The starting design was a nanobody of 116 residues with no clear place to sit: the modeling could not settle how it lay against its target, an HMA domain-containing protein from Synergistales. All structures and effects on binding here are computed estimates, untested by experiment.

The target sequence: MPETGKKGGKAIMPLLVFSVPDMSCQHCVKRIREALSRAGVEADVSLETKTITTSANDPELIVRILDDAGYDALRQ

The starting nanobody: QVQLQESGGGLVQAGGSLRLSCVASGRISSANAFVWFRQAPGKERKFVAAIQGEQRIYAESVKGRFTISRDNAKNTVHLQMNSLKPEDTAVYYCHSLDFSLRMSYWGKGTQVTVSS

Backbone model:
């Protein structure tokens, strides 16, 4: 529970939320999860909200991974 | 096993305020992310706000009006909603994410109704 200071201390990677309007079915979810997994990205992929939530340093990488898999991702 | 319980919803006039709470039972790491979503009738569930550690993210439609906060001692996340508008009418859901365990949980939702 105690937080360390920001000076040279622990870094929590930025929390990122993306909307993925074209995520329309469980097959889409599977493709997106596989693409993220191949890139070593841990993420929550939700069909119900059509979102990806992750803690990562590079939001442009996430967009590129999704684009390569055929999906537009819009950072929230 | 984690369970989430939302409360604080209700009927309020436009311009009013409500404070939602989401209480988590079970083991919750301080590193978990919590996300509020909302769903209007016949619409998709939409992102509202998220918190992880000191980081807070808001949907553009609620910036400046809504504030998310977390009380780790009580395993509770709050959503303070000010300057409410009829378009804020929805069921509000709390969602908890544990990236390291790859587990996520949903609450049952709490209804917010804003009358004009």
């Amino acid at each position: 529970m105690p937080e360390t200071g920001k000076k040279g201390g622990k870094a929590i990677m930025p929390l990122l939320v993306f909307s993925v309007p074209d995520m329309s079915c469980q097959h889409c979810v599977k493709r997106i999860r596989e693409a993220l997994s191949r890139a070593g990205v841990e993420a929550d992929v939700s069909l119900e909200t059509k979102t990806i939530t992750t803690s990562a340093n590079d939001p442009e990488l996430i967009v590129r991974i999704l684009d390569d898999a055929g999906y537009d991702a819009l950072r929230q | 096993q984690v369970q989430l319980q939302e409360s604080g919803g209700g009927l309020v006039q436009a311009g009013g305020s409500l404070r939602l709470s989401c209480v988590a039972s079970g083991r919750i790491s301080s590193a978990n992310a919590f996300v509020w979503f909302r769903q209007a009738p016949g619409k998709e569930r939409k992102f509202v706000a998220a918190i992880q550690g000191e980081q807070r993210i808001y949907a553009e439609s609620v910036k400046g009006r809504f504030t998310i906060s977390r009380d780790n001692a009580k395993n509770t996340v709050h959503l303070q909603m000010n300057s409410l508008k009829p378009e804020d009418t929805a069921v509000y859901y709390c969602h908890s994410l544990d990236f390291s365990l790859r587990m996520s949980y949903w609450g049952k939702g709490t209804q917010v109704t804003v009358s004009s």

Residues are numbered straight along each chain, without an antibody numbering scheme. Each step altered the best design so far, called the template, and CDR1, CDR2 and CDR3 are the binder's three variable loops.

The first step was S100->A, which took the hydroxyl off a CDR3 serine with no known partner. The variant was predicted to bind the target about as well as the template. The alanine made no consistent contact, and the starting design stayed in place.

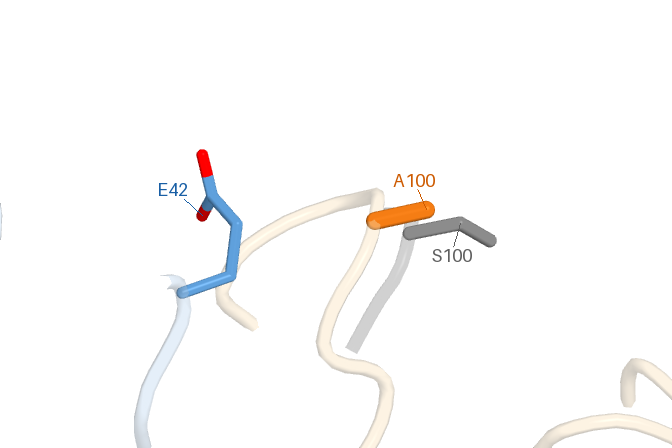
S100->A near target E42, with the old side chain in gray, the new one in orange and target residues in blue. These views use one predicted model apiece and draw its polar contacts as dashes; the text counts only contacts that most of the models share.

Next came I51->N in CDR2 with F99->Y in CDR3, making two hydrophobic residues of unknown placement more polar. The predicted outcome was a loss of binding. The pose remained uncertain, so no contact explained the loss, and neither change could be blamed alone.

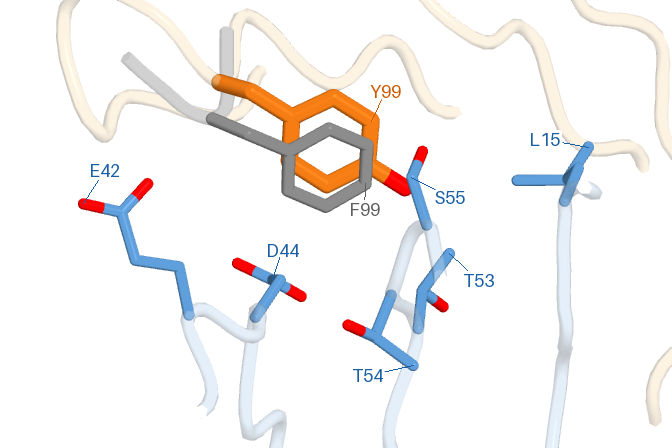
F99->Y with target L15, E42, D44 and T53.

Q52->F put an aromatic ring in place of a CDR2 glutamine that had no defined contacts. With it in place, the binder matched the template in predicted binding. The extra hydrophobic surface did not settle the pose, and the change was dropped.

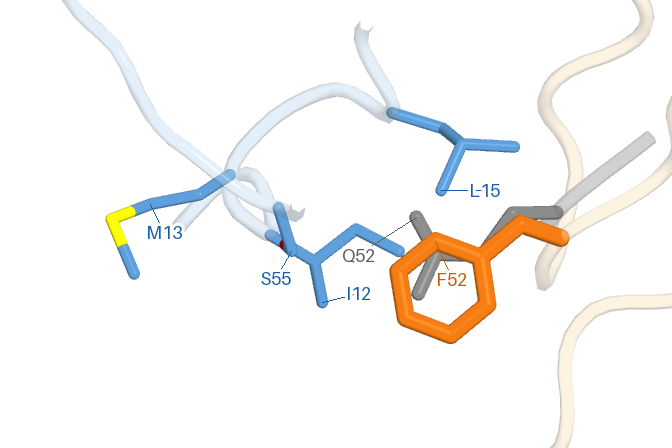
Q52->F with target I12, M13, L15 and S55.

R102->V swapped a long, positively charged CDR3 residue, also without an established partner, for a short branched one. Honestly, the mutant looked like a wash in the model. Its position on the target was still unresolved, and the arginine stayed.

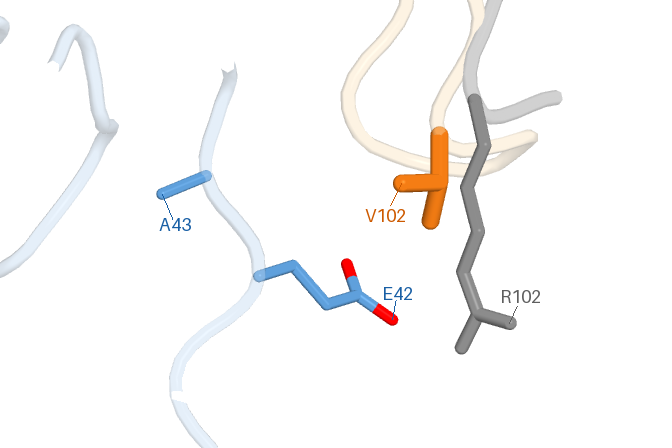
R102->V with target E42 and A43.

The next step paired A50->F with E54->A, adding bulk at one unplaced CDR2 position and removing a charge at another. Against the template, the variant lost on predicted affinity. With no dependable pose on either side of the comparison, the cause was unclear.

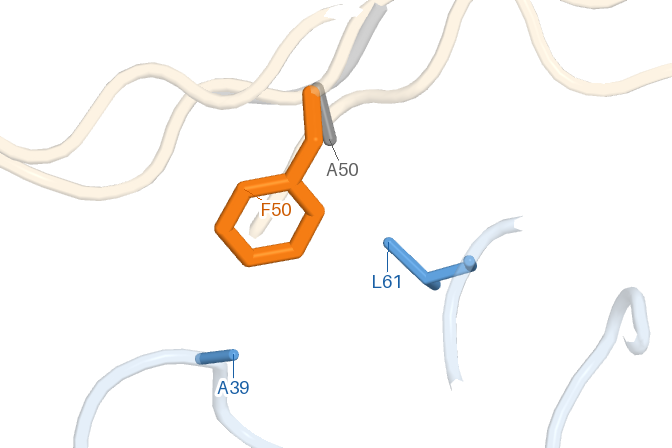
A50->F with target A39 and L61, the old binder laid onto the new pose.

L97->R and S104->N gave CDR3 a positive charge and an amide where a leucine and a serine had no assigned contacts. The mutant was expected to bind less avidly than the template. It too lacked a clear docking position, leaving nothing to explain the drop.

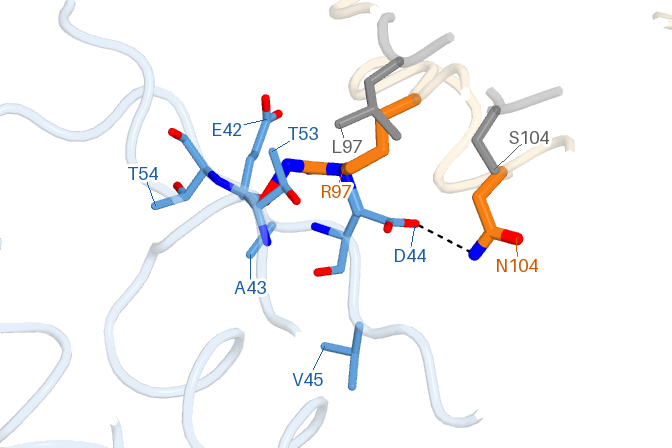
L97->R and S104->N with target E42, A43, D44 and T53.

A33->Y in CDR1, I57->L in CDR2 and S100->Y in CDR3 came together, none replacing a residue with a known partner. The variant was predicted to bind less tightly than the template. Tyrosines are common in antibody interfaces, but adding two here did not anchor the binder.

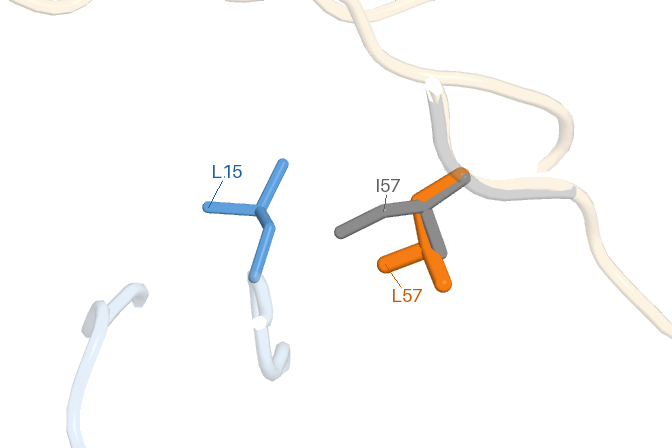
I57->L with target L15, the old binder laid onto the new pose.

I51->W enlarged a CDR2 side chain while R102->G removed one from CDR3, both at positions still unplaced. The computed outcome was a loss of binding, again without a trustworthy pose. Both variants that replaced I51 had fared worse, though each carried a second change.

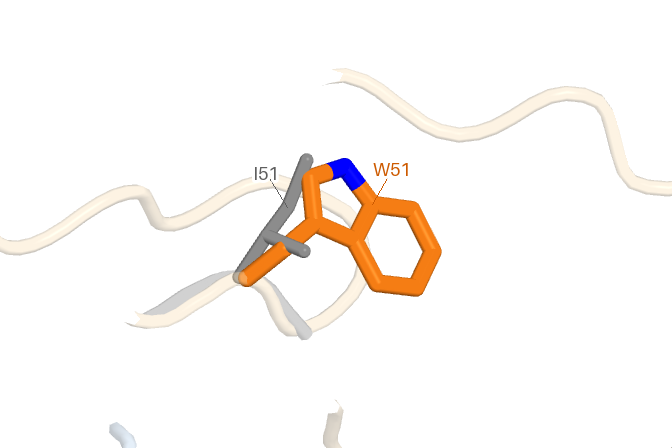
I51->W, with no target residue close enough to be drawn.

Q52->R and I57->V lengthened one CDR2 side chain and shortened another, neither with defined contacts beforehand. With both in place, the binder outperformed the template in the prediction, and the pair was carried forward. Now there was a credible pose. Binder R52 and V57 both lay against L15 on a target strand, and R52 also hydrogen bonded to target S55. Arginine can lay its carbon stem on a leucine while its tip donates a hydrogen bond, something the earlier phenylalanine could not do. That may have helped, but the two changes were never separated.

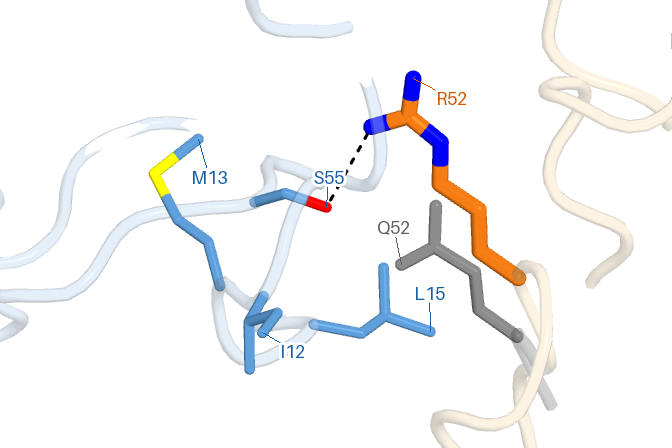
Q52->R with target I12, M13, L15 and S55.

The following step combined Q55->S, L97->P and M103->L. Binder Q55 had rested on target L15 and binder L97 on target D44 and T53, while M103 had no regular partner. Honestly, the mutant looked like a step backward in the model, and its pose became uncertain. Proline restricts the backbone and lacks an amide hydrogen, so it may have distorted the base of CDR3, although any of the three could have contributed.

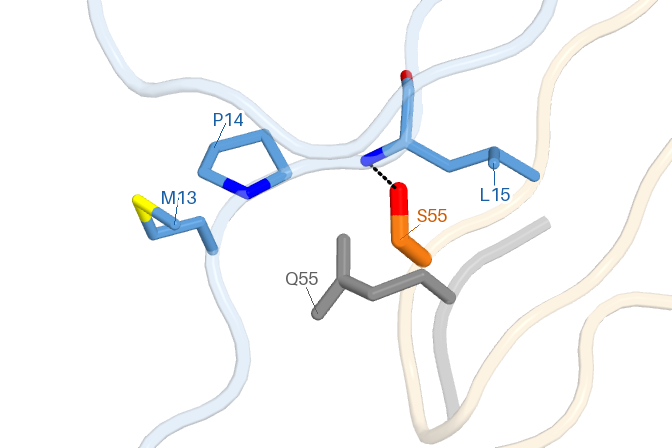
Q55->S with target M13, P14 and L15.

R52->V and V57->T altered two binder residues touching target L15, the arginine also being bonded to target S55. Against the template, the variant lost heavily on predicted affinity, and the pose dissolved. Valine has neither arginine's reach nor its hydrogen bond donors, and threonine puts a hydroxyl where valine has a methyl. Together they probably weakened the hold around L15.

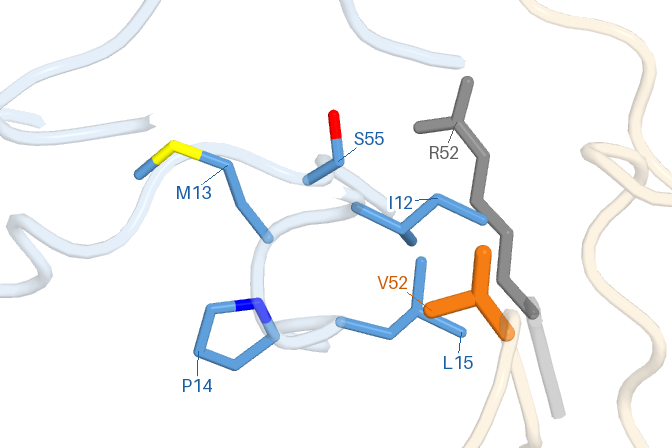
R52->V with target M13, P14, L15 and S55.

E54->Q neutralized a CDR2 residue with no lasting contact, and V57->G stripped away a side chain that leaned on target L15. The mutant was expected to bind far less avidly than the template and could no longer be placed reliably. Glycine was the likelier culprit, since it gave up a hydrophobic contact and loosened the backbone, but it was not tested alone.

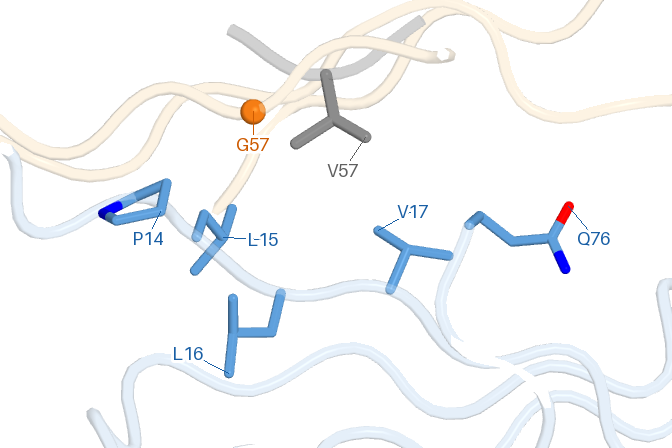
V57->G with target L15, V17 and Q76.

S100->A then returned, this time on a template with a defined pose, in which the serine had no persistent partner. The variant was predicted to bind as well as the template. The alanine found no partner either, which fitted the neutral result, and the serine stayed.

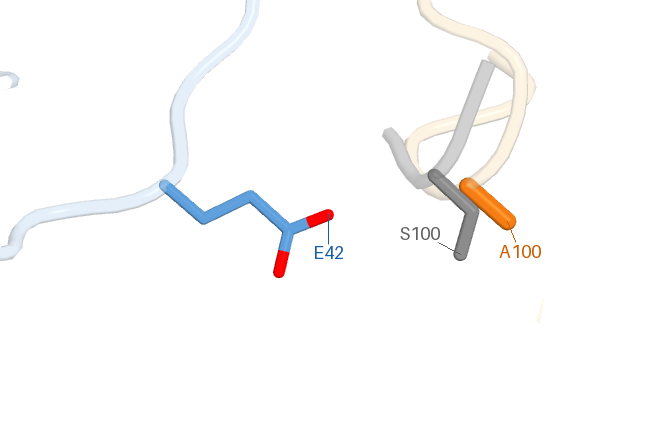
S100->A with target E42.

E54->G and Q55->S shrank two neighbors in CDR2, the first without regular contacts and the second resting on target L15. The predicted outcome was a large gain in binding, and this became the template. Binder S55 hydrogen bonded to the backbone of target M13, while G54 stayed unpaired. Binder R52 traded its bond to target S55 for one to the backbone of target P14, and also touched M13. Elsewhere, binder E44 met target K50, and binder F99 left target D44. A flexible glycine beside a short hydrogen bonding residue may have let CDR2 fit the target's backbone better. Since Q55->S had also appeared in a losing variant, its effect could not be judged apart from its companions.

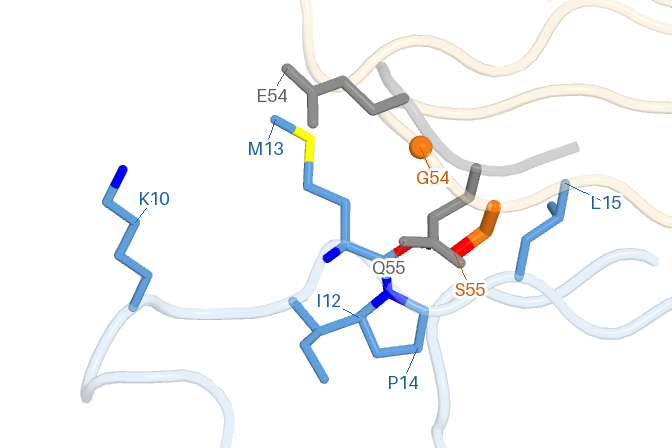
Q55->S and E54->G with target I12, M13, P14 and L15.

L97->A trimmed the CDR3 leucine that lay across target D44 and T53. With the alanine in place, the binder outperformed the template in modeled binding, and the change was kept. A97 still touched D44, binder H95 gained a hydrogen bond to that aspartate, and binder F99 reached target E42. Binder R52 returned to target S55, giving up M13 and P14, and binder E44 lost target K50. This change came alone, so the credit was its own. A small side chain probably made room for its neighbors to engage, without arginine's bulk or proline's backbone constraint.

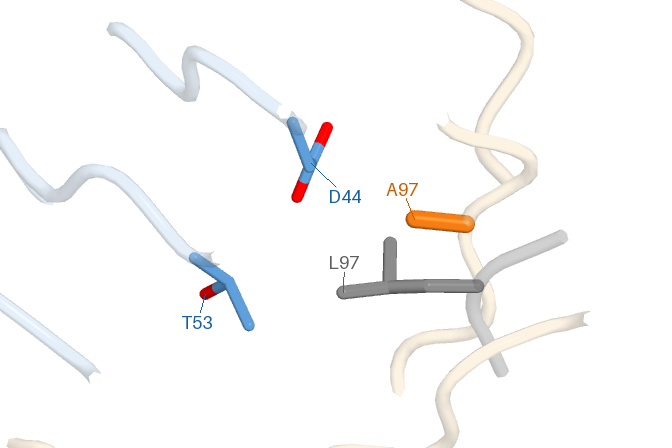
L97->A with target D44 and T53.

M103->L was tried by itself, at a CDR3 position with no consistent target contact. Honestly, the mutant looked like a wash in the prediction and was not kept. The leucine made no regular contact either, and its neutrality here made it a less likely cause of the earlier loss alongside L97->P.

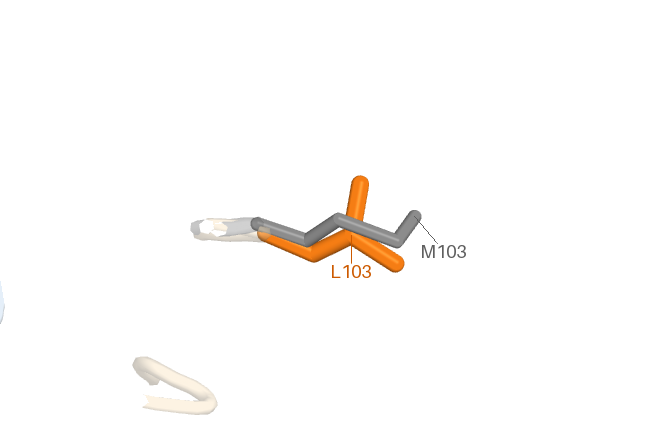
M103->L, with no target residue close enough to be drawn.

A31->D in CDR1, G53->H in CDR2 and S100->A in CDR3 followed. The first two positions had no steady partners, while S100 by now hydrogen bonded to target E42. Against the template, the variant won on predicted affinity, and all three were kept. D31 and H53 made no lasting contacts, and A100 only grazed E42, so the contacts did not explain the gain. S100->A had twice been neutral alone, which hinted at the other two, though those tests used different templates.

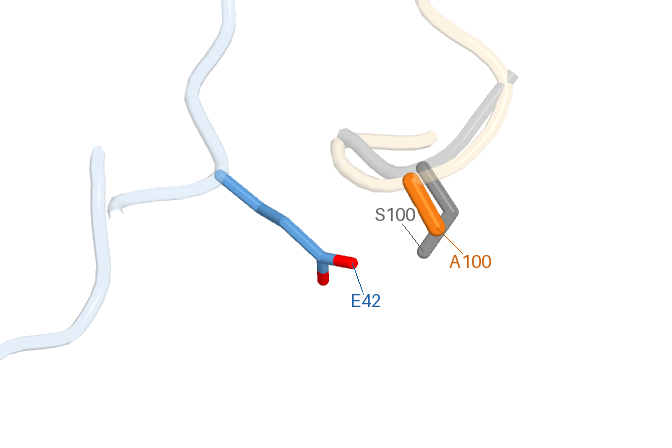
S100->A with target E42.

That variant was the best overall, with a confidently modeled interface and far better predicted binding than the start. It carried A31->D, Q52->R, G53->H, E54->G, Q55->S, I57->V, L97->A and S100->A.

The final sequence: QVQLQESGGGLVQAGGSLRLSCVASGRISSDNAFVWFRQAPGKERKFVAAIRHGSRVYAESVKGRFTISRDNAKNTVHLQMNSLKPEDTAVYYCHSADFALRMSYWGKGTQVTVSS

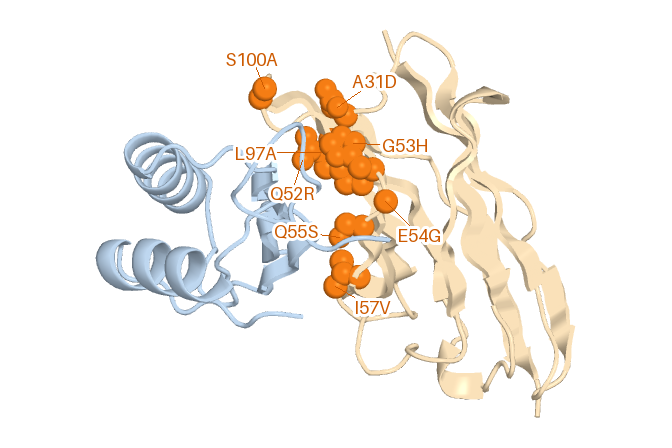
The final complex, with the target in pale blue, the binder in pale orange and the side chains that differ from the start as orange spheres.

What the predictions favored on this target was, first, a close fit around its L15. Binder R52, S55 and V57 all touched that leucine, with R52 hydrogen bonding to target S55 and binder S55 now bonding to the backbone of L15. That suggested a long donor at binder position 52, a small polar residue at 55 next to a glycine, and a compact hydrophobic one at 57.

Around target D44, the models favored a hydrogen bonding partner at binder position 95 and a small side chain at 97. The aromatic F99 spread across target L15, E42, A43, D44, T53 and T54, and binder R102 lay against R33 in a target helix. The unchanged framework mattered to the modeled interface too: binder F37, R45 and W106 surrounded target T49, R45 formed a salt bridge with target E48, and F47 covered target V17 and Q76.

The predictions argued against cutting back R52, making position 57 polar or removing its side chain, and putting proline or a bulky residue at 97. Most of those warnings came from combined changes, so the best isolated evidence was for alanine over leucine at 97, where a smaller side chain gave tighter predicted binding.